# A minibinder against the V-type domain of chicken CD28

The binder covers a patch of β-strands and neighbouring loops on the Ig-like V-type domain of the chicken T-cell surface glycoprotein CD28 homolog. This surface draws on both ends of the domain's sequence and mixes aliphatic side chains with polar ones. Nothing here comes from an experiment: structures and binding effects alike are a model's predictions.

Target sequence: LLIVANRTATLVCNYTYNGTGKEFRASLHKGTDSAVEVCFISWNMTKINSNSNKEFNCRGIHDKDKVIFNLWNMSASQTDIYFCKIEAMYPPPYVYNEKSNGTVIHVRET

Starting binder, 64 residues: GEAIVTTDDATLEDLEEVFEKYPGLFAALLKRFKKADKKDEKTEKAKSLLKKLLKILKKLKKKK

Co-folded model of the target and the binder:
């Protein structure tokens, strides 16, 4: 429900999937109405591809049935609601699309 | 770097302090949890805490 951070934060996104999907994308989002994507990670059975958004210091890690988003060098202005989204990307149909309810990250002022 | 994860360890007082400062974020979080259809233990705990916090924050509106 709430994460309190000085400069770093870790957000864990659990998911449960019992479908035929082979490739997945998890993304971390910031904001309420016009959320922006902070970073993402995509993976399949053999390969993992992760990118950080240059506007944010963020990296995604996939570990079994969870995705871990690490943020660093955060400032107080980044206090906001964060949520993750997990999508099945291949093969069709593209019906698995889960969002977390959201967590506030409160970045303390120094 | 230092990171603090407080979802299970956050007290009602910790939540009250933060959401008094950020009432817009509290309102947005309430809206998200009202739409949640999942019946897991974490979601139900979060809904319960948000309801308690709402009552506390309403009482604080009577400041003099």
């Amino acid at each position: 429900l709430l994460i309190v951070a000085n400069r770093t934060a870790t957000l864990v996104c659990n998911y449960t999937y019992n479908g035929t999907g082979k490739e997945f994308r998890a993304s971390l989002h910031k904001g309420t109405d016009s959320a922006v994507e902070v970073c993402f990670i995509s993976w399949n059975m053999t390969k993992i591809n992760s990118n950080s958004n240059k506007e944010f210091n963020c990296r995604g890690i996939h570990d079994k049935d969870k995705v871990i988003f690490n943020l660093w060098n955060m400032s107080a202005s980044q206090t906001d609601i964060y949520f993750c989204k997990i999508e099945a990307m291949y093969p069709p149909p593209y019906v698995y699309n889960e969002k977390s309810n959201g967590t506030v990250i409160h970045v303390r002022e120094t | 770097g230092e990171a603090i994860v407080t979802t299970d360890d956050a007290t009602l007082e910790d939540l009250e302090e933060v959401f008094e400062k950020y009432p817009g974020l509290f309102a947005a979080l309430l809206k998200r949890f009202k739409k949640a259809d999942k019946k897991d233990e974490k979601t139900e705990k979060a809904k319960s805490l948000l309801k308690k916090l709402l009552k506390i924050l309403k009482k604080l509106k009577k400041k003099k």

The binder begins with a short strand followed by four helices. Its F19, L25 and L29 cover a hydrophobic patch around target I81 and V104, while several side chains gather around target L1.

## The binder's strand and second helix

Step 1 combines E2G, A3V and F33L. Binder E2 grazes target N6 and T8, A3 makes a backbone hydrogen bond to target T8, and F33 rests on target L1 and N101. The set is predicted to be harmless, with no gain, so the starting design remains the incumbent, the best so far. In a shifted pose, V3 meets target C84, L33 keeps target N101, and binder T43 hydrogen-bonds to that asparagine. These gains may offset losses such as binder A28 leaving target T32.

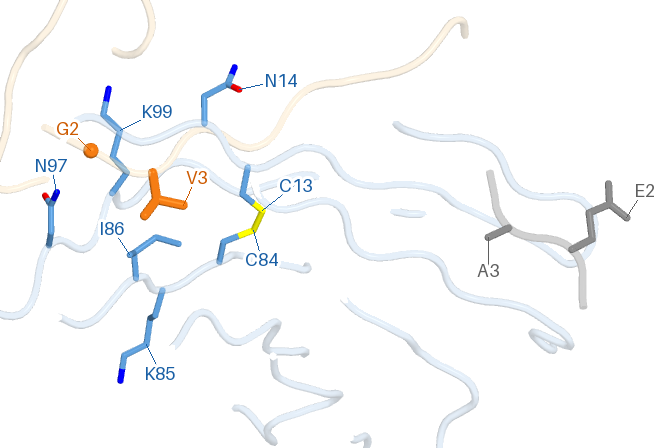
A3V and E2G near target N14 and C84, with the old binder overlaid on the new pose, old side chains gray, new ones orange and target residues blue. Each close-up shows one of several predicted models, with close polar atoms joined by dashes; the description keeps to bonds found in a majority of the models.

Step 2 makes F19W, L25E and A28L. In the first helix F19 touches target V104; in the second, L25 lies against target T79, D80 and V104, and A28 against target T32. The combination is predicted to be very harmful. No reliable pose emerges, though a glutamate beside target D80 could be repelled.

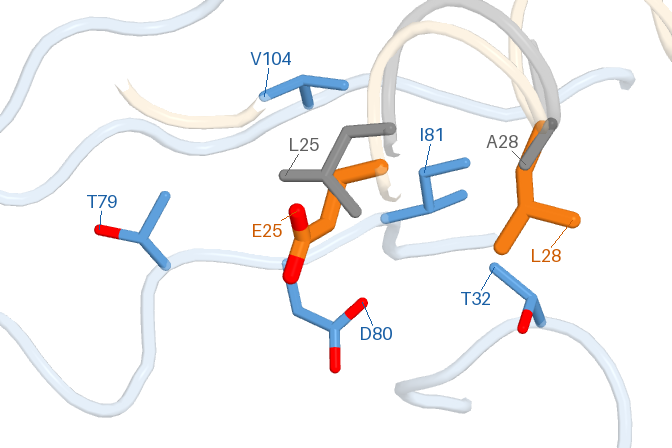
L25E and A28L on the earlier pose, near target T32, D80 and V104.

Step 3 tries L25F, F33Y and L49H, changing the leucine beside target D80 and residues of the second and fourth helices that touch target L1. The predicted effect is severely harmful. The binder cannot be placed with confidence; added bulk or polarity may disturb its hydrophobic packing.

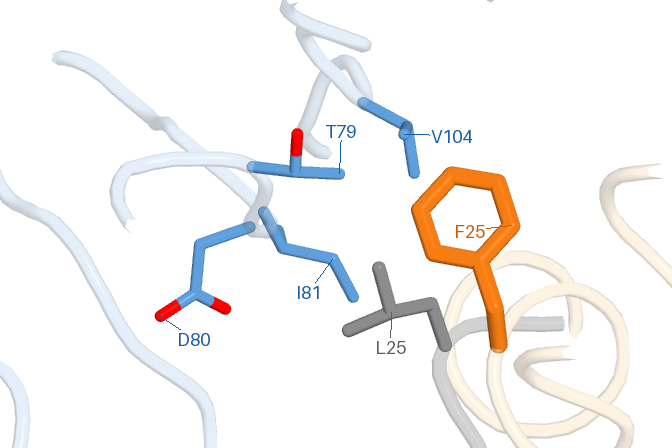
L25F on the earlier pose, among target T79, D80, I81 and V104.

## Around target L1, T79 and H106

Step 4 is the lone substitution T7D, at a loop threonine resting on target L1. It is predicted to be harmless but no better, and is not kept. The pose moves, D7 only brushes target L2, and binder A46 takes up target L1, perhaps compensating.

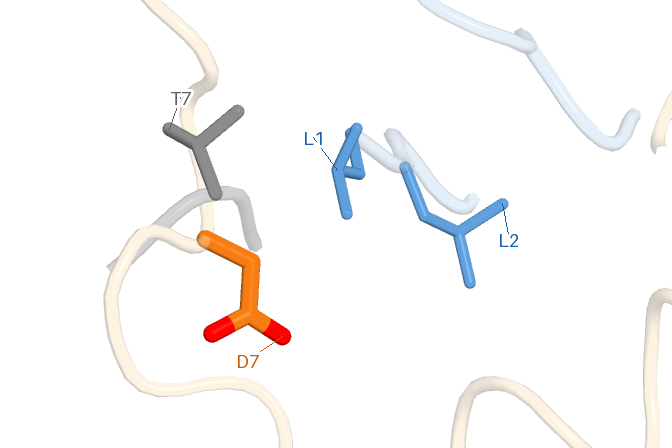
T7D beside target L1 and L2.

Step 5 introduces V18I, K21G and Y22I around the end of the first helix. V18 contacts target L2 and H106, K21 skims target E109, and Y22 lies on target T79 and H106. Together they are predicted to be strongly harmful. There is no dependable pose, but glycine may loosen the helix, and isoleucine lacks tyrosine's reach.

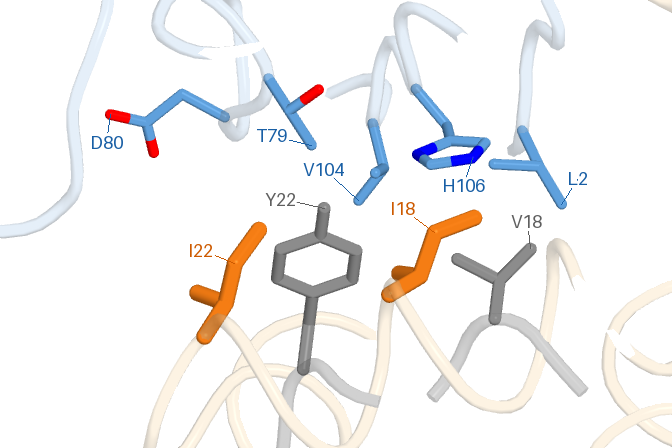
Y22I and V18I near target L2, T79 and H106.

Step 6 joins E2G to V18L and L29H. E2 lies near target T8, V18 on target L2 and H106, and L29 on target L1, I81 and G102. This variant is predicted to be harmful. Its placement is uncertain; histidine may be too polar for the surface around target I81.

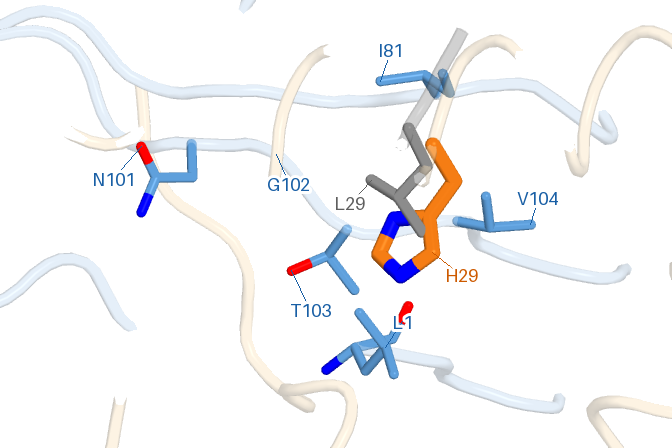
L29H on the earlier pose, facing target L1, I81 and G102.

Step 7 brings T7L, L15W and L25Y. T7 touches target L1, first-helix L15 touches target L1 and L2, and L25 covers target T79, D80 and V104. The changes are predicted to be very harmful. No pose is trustworthy, although enlarging all these side chains plausibly crowds the interface.

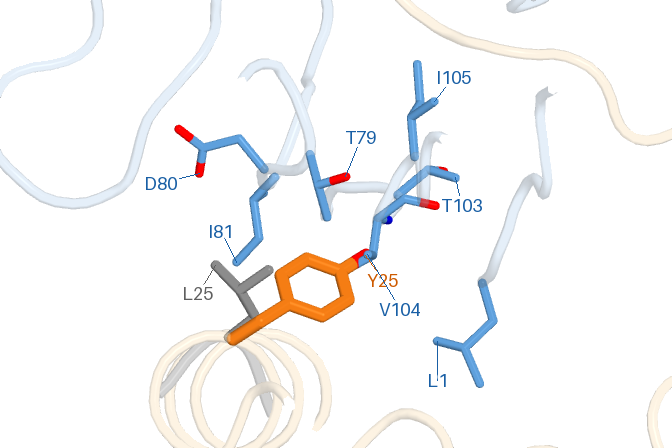
L25Y on the earlier pose, beside target T79, D80 and V104.

Step 8 applies Y22R, L25Q and A36V. Y22 and L25 share target T79, while loop residue A36 grazes target N101. A severely harmful effect is predicted, with no settled pose. Every L25 replacement so far accompanies a large loss, suggesting that leucine's size and hydrophobicity both matter, but none is tested alone.

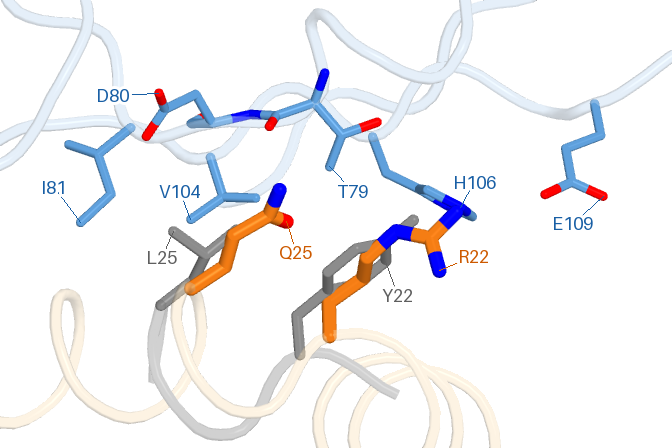
L25Q and Y22R on the earlier pose, near target T79, D80 and H106.

## Target I81, V104 and the nearby loops

Step 9 makes T6I, L29Y and K55R, still on the starting design. Loop residue T6 brushes target L2 and I3, L29 sits on target L1, I81 and G102, and fourth-helix K55 has no stable partner. The set is predicted to be helpful and becomes the incumbent.

The pose shifts: I6 lies against target V104 and pairs backbones with it, and Y29 covers target I81 and V104. Binder E2 gains a backbone hydrogen bond and a salt bridge with target R108, and binder A3 meets target R7. R55 stays unengaged, while binder L15 leaves target L2, A28 loosens from target T32, and R32 loses its hydrogen bond to target N101. Sheet-like pairing probably outweighs those losses, and β-branched isoleucine suits it, but no substitution can take sole credit.

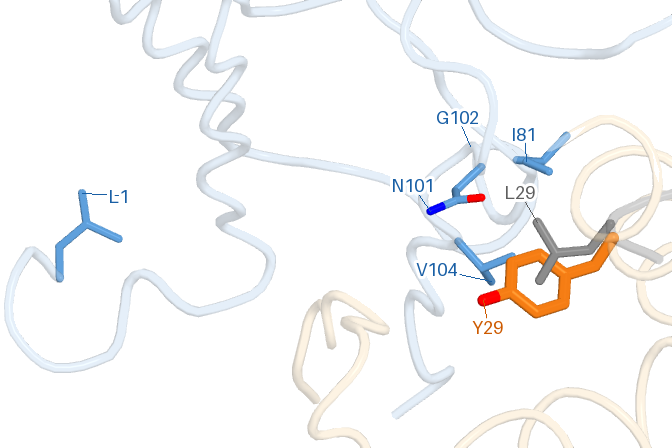
L29Y with target L1, I81, G102 and V104.

Step 10 adds K21I, A28L and D37Q, where the old residues only graze target E109, T32 and S100, respectively. The prediction is that they are very harmful. No reliable pose results, and such faint original contacts do not explain the loss. A28L also features in step 2, so that position may lack room.

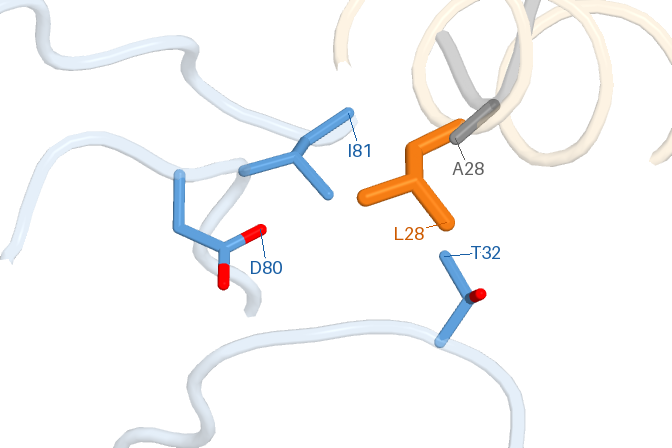
A28L near target T32, D80 and I81.

Step 11 places F33S, K35H and A36S around the end of the second helix, which lightly touches target S100 and N101. These are predicted to be harmful. S33 and H35 skim the same loop and S36 disengages, while binder L25 gains target T79 and A28 gains target I81. The contacts give no clear cause; losing phenylalanine might weaken the binder's own core.

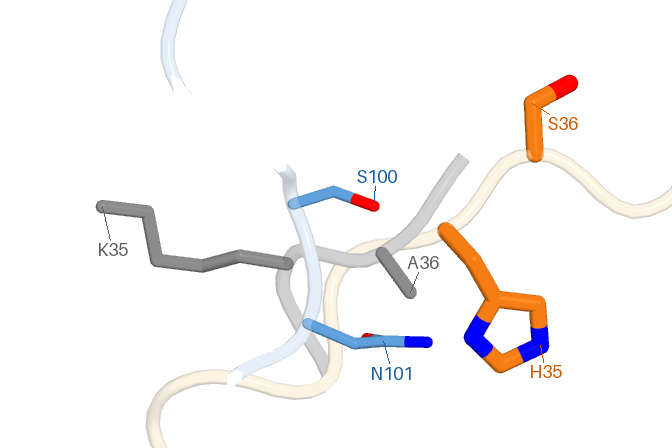
A36S and K35H by target S100 and N101, with the old binder overlaid on the new pose.

## The binder's strand alongside target H106 to R108

Step 12 combines I4V, Y29V and A36H. I4 pairs backbones with target H106 and leans on target R108, Y29 covers target I81 and V104, and A36 brushes target S100 and N101. The trio is predicted to be strongly harmful. The pose is unresolved, but smaller side chains at 4 and 29 could leave gaps.

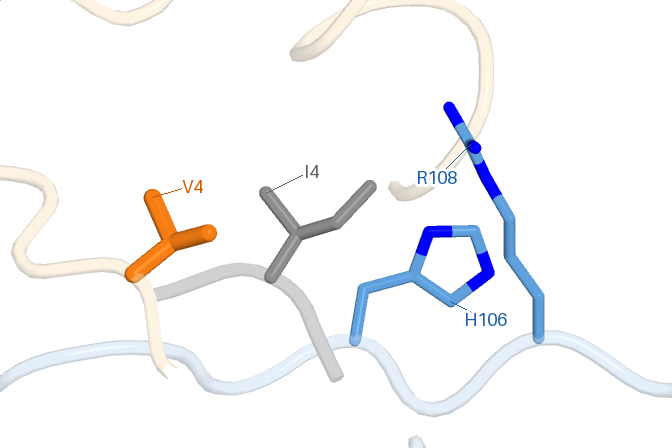
I4V on the earlier pose, beside target H106 and R108.

Step 13 tries A3Y, K21H and A36S. A3 rests on target R7, with K21 just reaching target E109 and A36 target S100 and N101. This too is predicted to be very harmful. Without a dependable pose, one guess is that tyrosine is too bulky beside the paired strand.

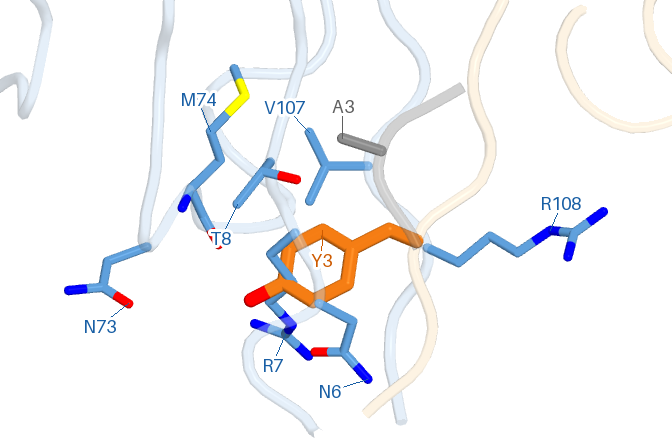
A3Y on the earlier pose, near target R7, T8 and V107.

Step 14 tests E2G alone, where E2 holds target R108 through both backbone and side chain. The substitution is predicted to be harmful and is dropped. G2 keeps the backbone hydrogen bond, so the missing salt bridge is the likely cost.

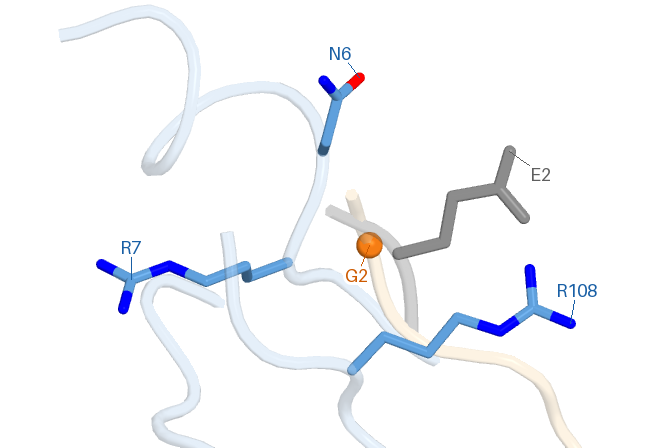
E2G with target N6, R7 and R108.

Step 15 takes E2G with A3V and T43S. E2 engages target R108, A3 touches target R7, and loop residue T43 has no lasting target contact. Predicted to be helpful, all three enter the incumbent. G2 again keeps only the backbone bond, but V3 spreads across target R7, T8 and V107. Valine favors strands and adds modest hydrophobic bulk, which probably repays the lost salt bridge, though the unengaged S43 may contribute.

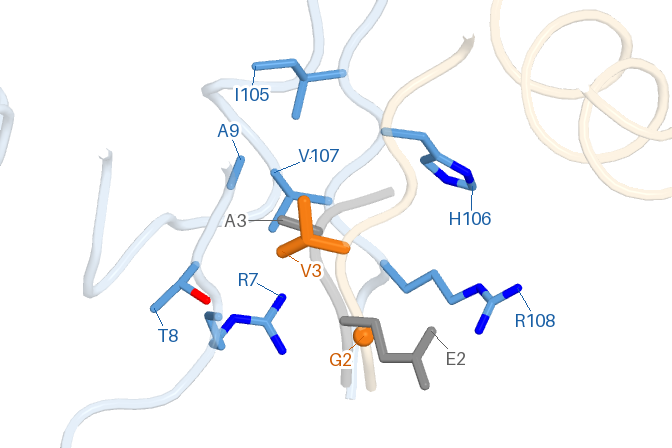
A3V and E2G against target R7, T8, V107 and R108.

## The binder's third helix

Step 16 makes E41T, at a residue with no persistent target contact. It is predicted to be helpful and is kept. T41 has no steady partner either, but binder D8 gains a salt bridge to target K99, Y29 renews its contact with target I81, and R32 moves from target I81 to target T32. The effect appears indirect, perhaps through altered charge or helix position.

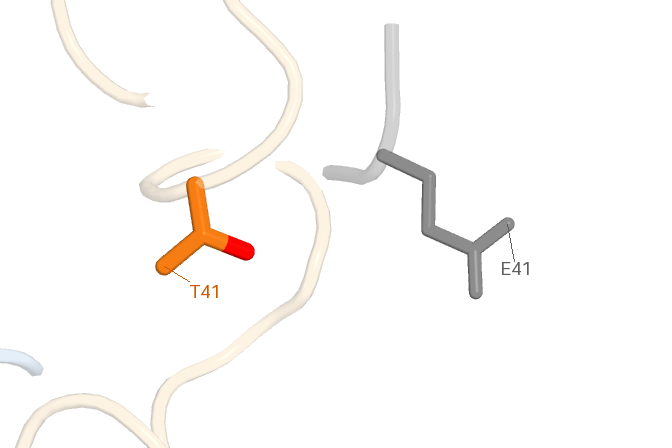
E41T with the old binder overlaid on the new pose and no target residue near enough to draw.

## The whole interface

The best design carries E2G, A3V, T6I, L29Y, E41T, T43S and K55R. It is predicted to be far better than the start, with a confidently modelled interface.

Final binder: GGVIVITDDATLEDLEEVFEKYPGLFAAYLKRFKKADKKDTKSEKAKSLLKKLLRILKKLKKKK

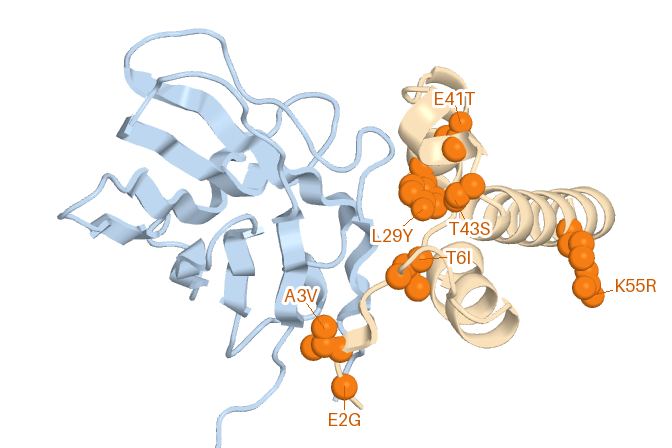
The final complex, with the target pale blue, the binder pale orange and side chains that differ from the start as orange spheres.

The predictions favor a binder strand whose positions 2, 4 and 6 pair backbones with target R108, H106 and V104, with β-branched hydrophobic side chains from 3 to 6. Glutamate at 2 beats glycine when compared alone, even though the best design carries glycine.

Beside the strand, they favor hydrophobic and aromatic cover: binder F19, L25 and Y29 over target I81 and V104, V18 on target H106, and Y22 on target T79. At the rim, acidic binder D8 and E17 meet target K99 and R108, binder R32, D37 and D40 hydrogen-bond to target S100, and threonine is preferred to glutamate at binder position 41.

They argue against replacing binder L25, placing large side chains at 3 or 28, and shrinking Y29 or F33, although each of these warnings rests on combined substitutions.